# An antibody Fv against a bacterial anti-sigma factor antagonist

The starting design is an antibody Fv whose heavy chain (HC) and light chain (LC) both rest on the helices and loops of a bacterial anti-sigma factor antagonist.

Target: MQVQLEAYGHWQVIRVSGQIDSKTVGELRDFIDTELKPSQPVALELTDVPFMSSAGLRTLLTLQRKTQDMGVDLVLIGVADDIADTMKVTGFYQFFTVYDSLQAIPGA

Starting design: VH: QITLKESGPTLVKPTQTLTLTCTVSGFSLTSYVVHWIRQPPGKALEWLGVITAQDYKLYNAAFMSRLTITKDNSKNQVVLTMNNMDPVDTATYYCARLLEPGDAFDYWGQGTLVTVSS VL: DIQMTQSPSSLSASVGDRVTITCKASQDIDYLLAWYQQKPGKAPKLLIYDASKRATGVPDRFSGSGYGTDFTFTISSLQPEDIATYFCQQYFTAYYTFGQGTKLEIK

Every structure and binding outcome here is computed, not measured. Numbering is sequential along each chain, and residues without an HC or LC label belong to the target.

The second HC binding loop lies against Lys88 and Val89, while HC Pro101 covers Gly91, Phe92 and Phe95. HC Asp103 and LC Asp50 both form salt bridges with Arg58. The first LC loop reaches Ser22, Lys23, Ser54 and Ala55. Each trial is compared with the reference, the best design so far, beginning with this one.

## The serine patch and the second HC loop

Trial 1 puts phenylalanine in place of LC Leu32, which touches Ser54, and tyrosine in place of LC Phe92, which lies against Phe51 and Ser53. The pair is predicted to weaken binding. No reliable pose emerges, so crowding by the larger side chains is only a guess.

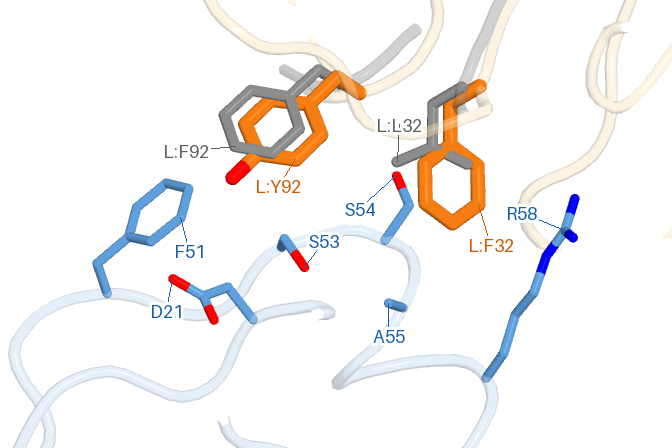
LC Leu32 to phenylalanine and LC Phe92 to tyrosine, with old side chains gray, new ones orange and target residues, including Phe51, Ser53 and Ser54, blue. Here and below, any dashes link polar atoms that lie close in one sampled model; a bond that most other predictions lack is treated as absent in the text.

Trial 2 tests leucine in place of HC Gln54, which leans on Lys88, and glutamate in place of LC Asp30, which hydrogen-bonds to Ser22. This is predicted to strengthen binding and becomes the reference. HC Leu54 meets Gln94, while LC Glu30 bonds to Ser53 and to both the side chain and backbone of Ser22. Its longer reach may outweigh repulsion from nearby Asp21, though neither substitution is isolated. Elsewhere, HC Glu100 gains a salt bridge with Arg65 and HC Tyr56 leaves Asp85.

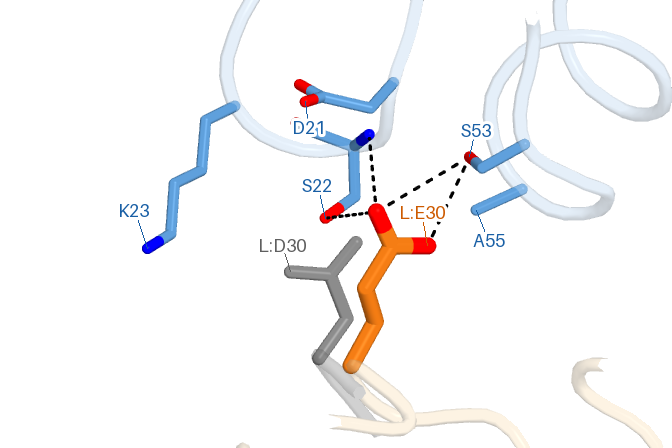
LC Asp30 to glutamate, beside Asp21, Ser22 and Ser53.

Trial 3 has asparagine in place of HC Leu58, which contacts Val89, and proline in place of LC Ala94, which grazes Val89 and Thr90. Predicted binding is about the same, so the reference stays. HC Asn58 still meets Val89 and LC Pro94 sits closer to both its neighbours, but LC Glu30 loses its bond to the Ser22 backbone, perhaps cancelling any gain.

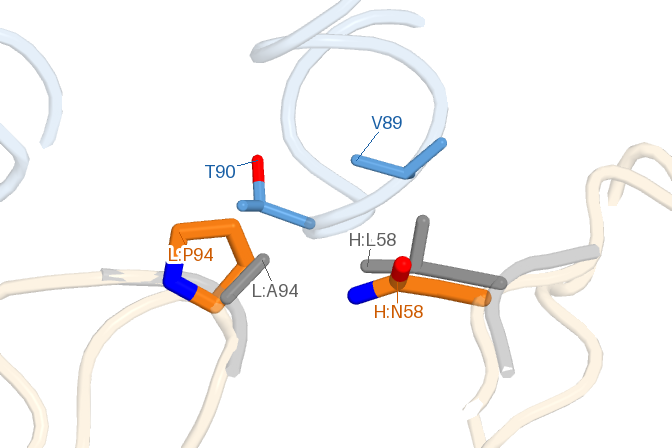
HC Leu58 to asparagine and LC Ala94 to proline, with Val89 and Thr90.

## Around Arg58 and Gln94

Trial 4 brings threonine in place of HC Ala53, which just reaches Gln94, and aspartate in place of LC Leu32, which rests on Ser54 and Ala55. Together they are predicted to weaken binding greatly. The pose is uncertain, but burying a charge where leucine sat could be costly.

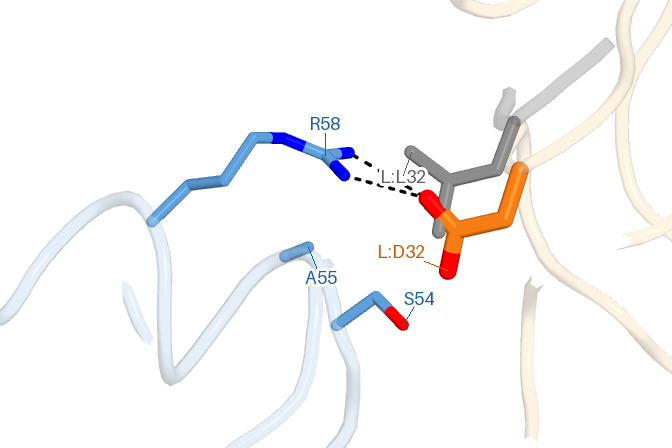
LC Leu32 to aspartate, near Ser54, Ala55 and Arg58.

Trial 5 uses leucine in place of HC Ala53, beside Gln94, and asparagine in place of LC Asp50, a salt-bridge partner of Arg58. The prediction is much weaker binding, with no dependable pose. Lost charge pairing is one plausible cause, and extra bulk near Gln94 is another.

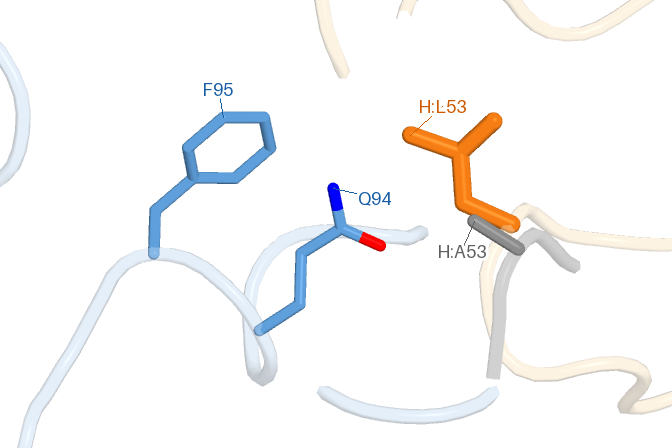
HC Ala53 to leucine, near Gln94 and Phe95.

## From Lys88 to Gln94

Trial 6 puts isoleucine in place of both HC Val50, which skims Val89, and HC Tyr56, which covers Lys88 and Val89. Predicted binding hardly moves, and neither is kept. HC Ile50 meets Lys88 and Val89, and HC Ile56 meets Lys88 and Tyr93. HC His35 and HC Trp47 also reach Val89, but contacts with Arg65 and Leu61 disappear, suggesting an even trade.

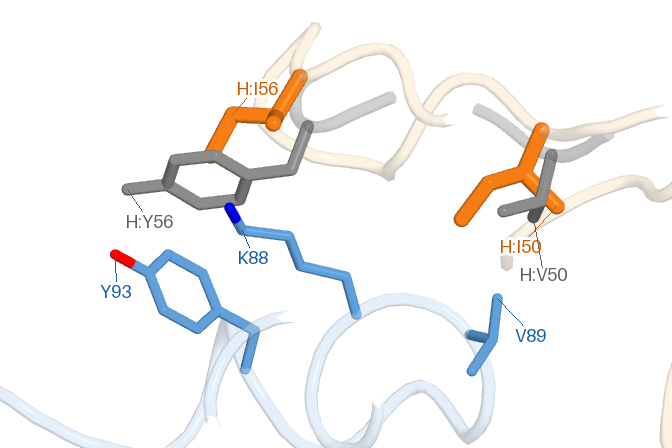
HC Val50 and HC Tyr56 to isoleucine near Lys88, Val89 and Tyr93, with the old binder overlaid on the new pose.

Trial 7 tests serine in place of HC Val33, at the fringe of Gly91, and threonine in place of LC Lys53, which has no consistent target contact. The substitutions are predicted to strengthen binding, and both join the reference. Neither gains a contact, and LC Glu30 loses its bond to the Ser22 backbone, so the contacts do not explain the result.

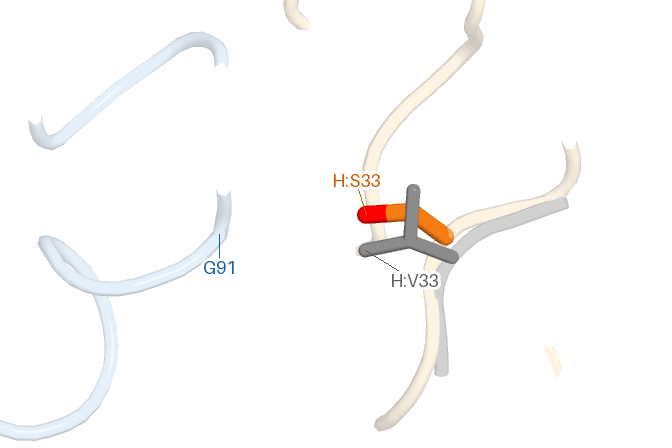
HC Val33 to serine, beside Gly91.

Trial 8 combines glutamate in place of HC Ser31, whose backbone bonds to Gln94, with asparagine in place of HC Leu58, on Val89. Modelled binding is essentially unchanged, and the reference stands. Both contacts persist, as is reasonable for a backbone bond and a replacement of similar size.

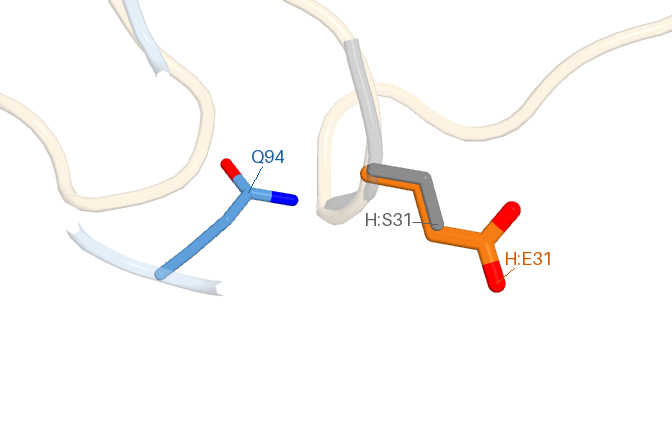
HC Ser31 to glutamate, beside Gln94.

## The LC loops and the approach to Arg58

Trial 9 has tryptophan in place of LC Tyr31, which touches Ser22 and Ala55, and histidine in place of LC Phe92, now only brushing Phe51, Ser53 and Ser54. Binding is predicted to stay level, so neither is retained. LC Trp31 additionally reaches Arg58 and the LC His92 backbone bonds to Ser54, yet the added contacts bring no clear benefit.

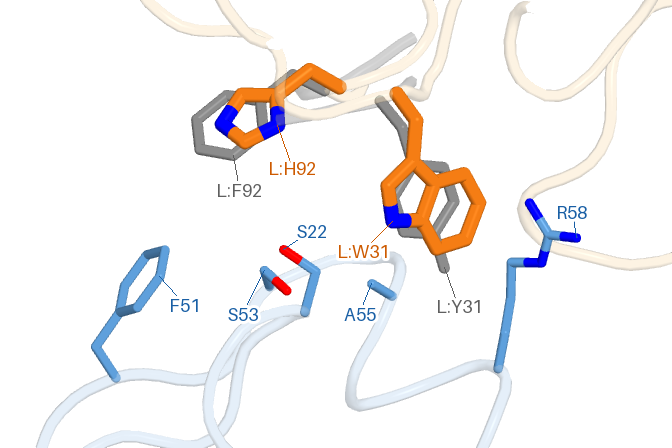
LC Tyr31 to tryptophan and LC Phe92 to histidine, with Ser22, Phe51, Ala55 and Arg58.

Trial 10 puts arginine in place of HC Glu100, the partner of Arg65, and aspartate in place of LC Glu30, which touches Ser22 and bonds to Ser53. This is predicted to weaken binding sharply. HC Arg100 lands near the similarly charged Arg58, and LC Asp30 bonds to Ser22 but misses Ser53. Repulsion and shorter reach may both contribute.

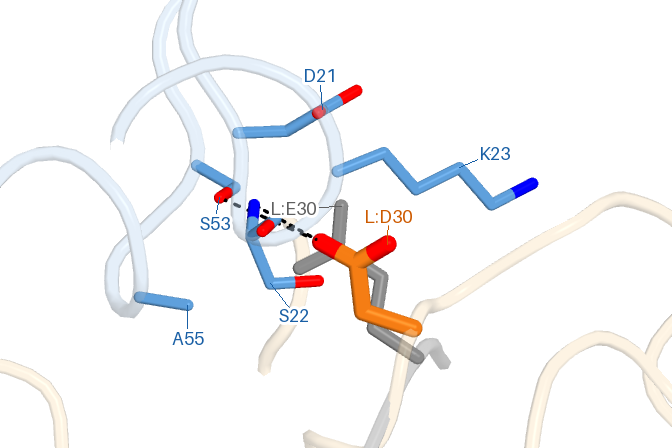
LC Glu30 to aspartate, beside Asp21, Ser22 and Ser53.

## The second and third HC loops

Trial 11 tests tyrosine in place of HC Leu54, against Gln94, and isoleucine in place of HC Leu58, against Val89. Weaker binding is predicted. HC Tyr54 keeps Gln94, and HC Ile58 adds Asp85 and Lys88. However, HC Thr52 leaves Val89 and the Arg65 salt bridge opens, which may reflect a less favorable seating of the HC.

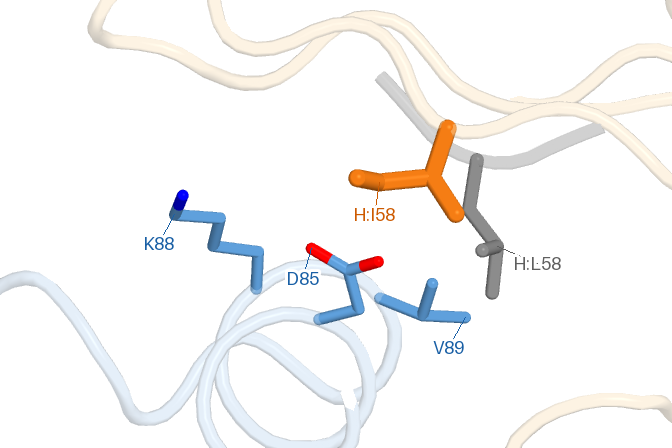
HC Leu58 to isoleucine near Asp85, Lys88 and Val89, with the old binder overlaid on the new pose.

Trial 12 brings arginine in place of HC Tyr56, which lies on Lys88, and proline in place of HC Gly102, in light contact with Ser54, Arg58, Thr90 and Phe92. The pair is predicted to weaken binding severely, and no trustworthy pose results. Arginine could repel Lys88, while proline could distort a turn that needs glycine's flexibility.

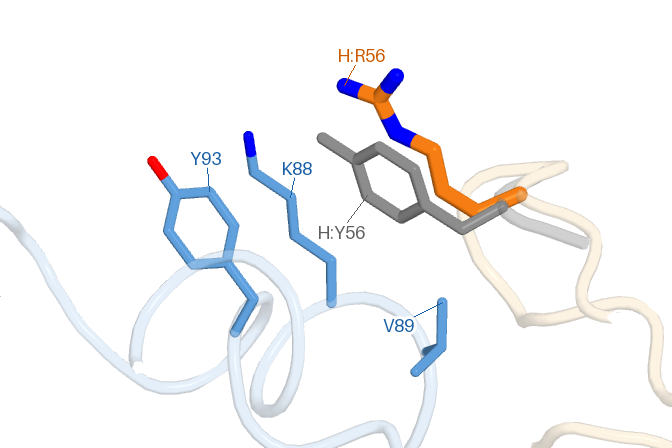
HC Tyr56 to arginine near Lys88, Val89 and Tyr93, with the variant overlaid on the earlier design's pose.

## Ser54 and the HC rim

Trial 13 uses glycine in place of HC Glu100, paired with Arg65, and asparagine in place of LC Phe92, loosely touching Phe51, Ser53 and Ser54. The combination is predicted to strengthen binding and becomes the reference. HC Gly100 has no lasting contact, so the salt bridge appears dispensable. The LC Asn92 backbone bonds to Ser54, and LC Glu30 regains the Ser22 backbone. LC His92 brought the same bonds in trial 9 without benefit, so they are unlikely to be the whole explanation.

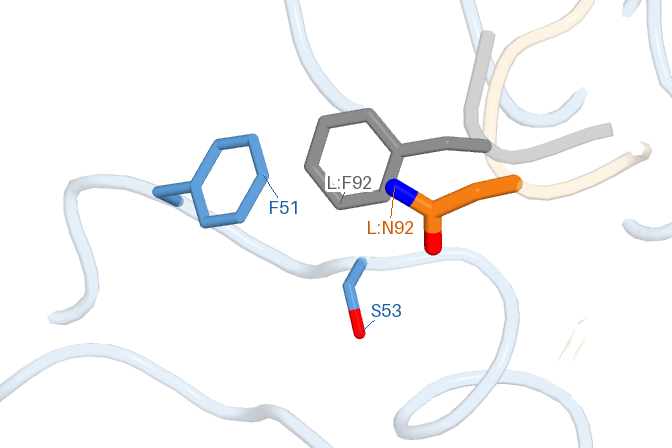
LC Phe92 to asparagine, near Phe51 and Ser53.

Trial 14 puts leucine in place of HC Ala53, at the edge of Gln94, and phenylalanine in place of LC Asn92, whose backbone bonds to Ser54. Predicted binding weakens greatly. LC Phe92 preserves that bond, while HC Leu53 presses on Gln94 and HC Ser31 loses its bond there. Since trial 5 shares this leucine, crowding is a reasonable suspicion, though neither trial isolates it.

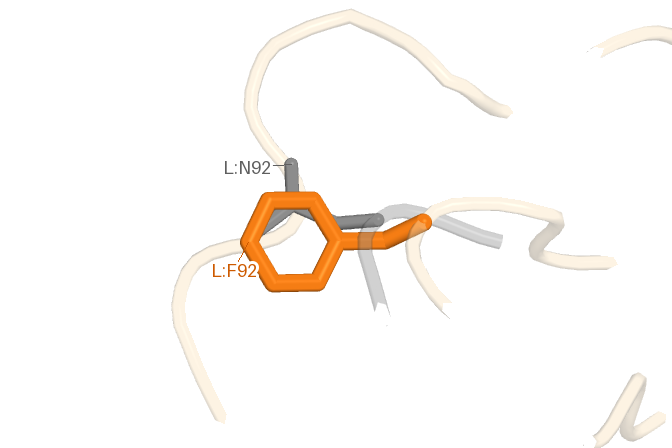
LC Asn92 to phenylalanine, with no target residue near enough to draw.

## The Ser22 loop and the aromatic patch

Trial 15 has isoleucine in place of HC Lys57, which grazes Val89, and arginine in place of LC Glu30, bonded to Ser22 and Ser53. These are predicted to weaken binding markedly. The Fv adopts a different pose, with HC Ile57 making no stable contact and LC Arg30 skimming Thr34, Leu36 and Pro38. Arginine might seem a good match for Asp21, but it probably cannot replace glutamate as an acceptor for the serines' hydrogen bonds.

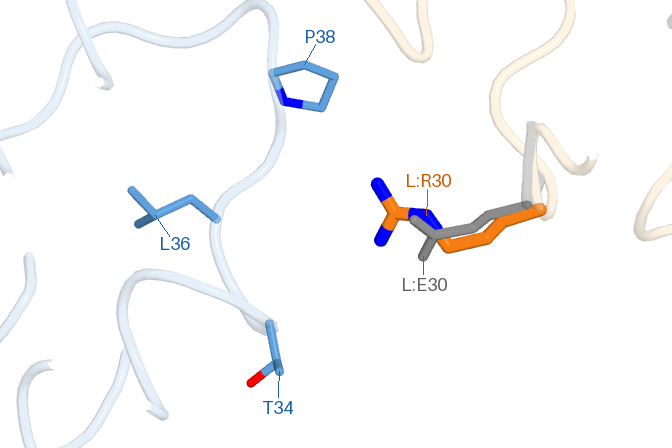
LC Glu30 to arginine near Thr34, Leu36 and Pro38, with the old binder overlaid on the new pose.

Trial 16 tests leucine in place of HC Pro101, over Gly91, Phe92 and Phe95, and glutamine in place of LC Glu30, bonded to Ser22 and Ser53. Far weaker binding is predicted. Both positions keep their partners, but HC Ser31 and HC Leu54 lose Gln94. Proline's rigidity may help seat the HC, although the lost LC charge could also matter.

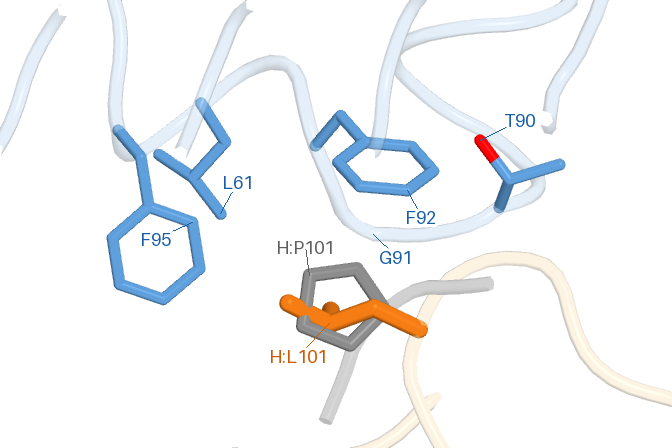
HC Pro101 to leucine, with Leu61, Gly91, Phe92 and Phe95.

## The whole interface

The best design comes from trial 13 and is predicted to bind far more strongly than the start. It carries HC Ser33, HC Leu54, HC Gly100, LC Glu30, LC Thr53 and LC Asn92, and its interface is modelled with confidence.

Final design: VH: QITLKESGPTLVKPTQTLTLTCTVSGFSLTSYSVHWIRQPPGKALEWLGVITALDYKLYNAAFMSRLTITKDNSKNQVVLTMNNMDPVDTATYYCARLLGPGDAFDYWGQGTLVTVSS VL: DIQMTQSPSSLSASVGDRVTITCKASQDIEYLLAWYQQKPGKAPKLLIYDASTRATGVPDRFSGSGYGTDFTFTISSLQPEDIATYFCQQYNTAYYTFGQGTKLEIK

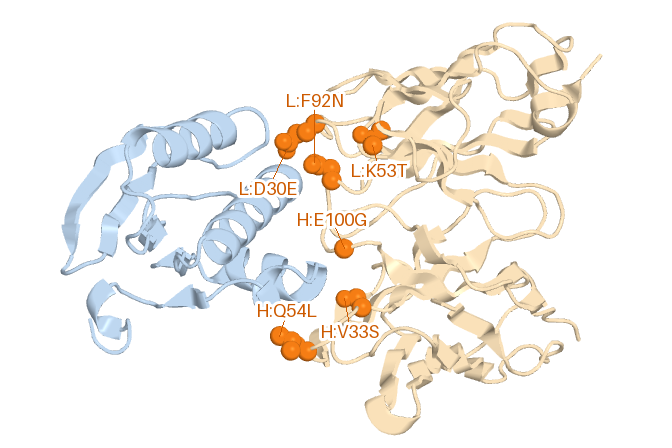
The final complex, with the target pale blue, the binder pale orange and side chains that differ from the start as orange spheres.

The predictions favor acidic side chains at HC 103 and LC 50 around Arg58, another at LC 28 facing Lys23, and glutamate at LC 30 spanning Ser22 and Ser53. They favor LC Leu32 against Ser54 and Ala55, and the compact turn of HC Pro101 and HC Gly102 beside Phe92 and Phe95. HC Ser31 and HC Leu54 hold Gln94, while HC Tyr56 and HC Leu58 cover the more tolerant Lys88 and Val89 patch. Glycine at HC 100 with asparagine at LC 92 is favored, as are small polar residues together at HC 33 and LC 53.

Because substitutions come in pairs, individual cautions remain inferences. The predictions lean against larger residues at HC 53, a charge or aromatic ring at LC 32, neutralizing LC Asp50, altering the proline and glycine turn, and arginine at HC 56, HC 100 or LC 30.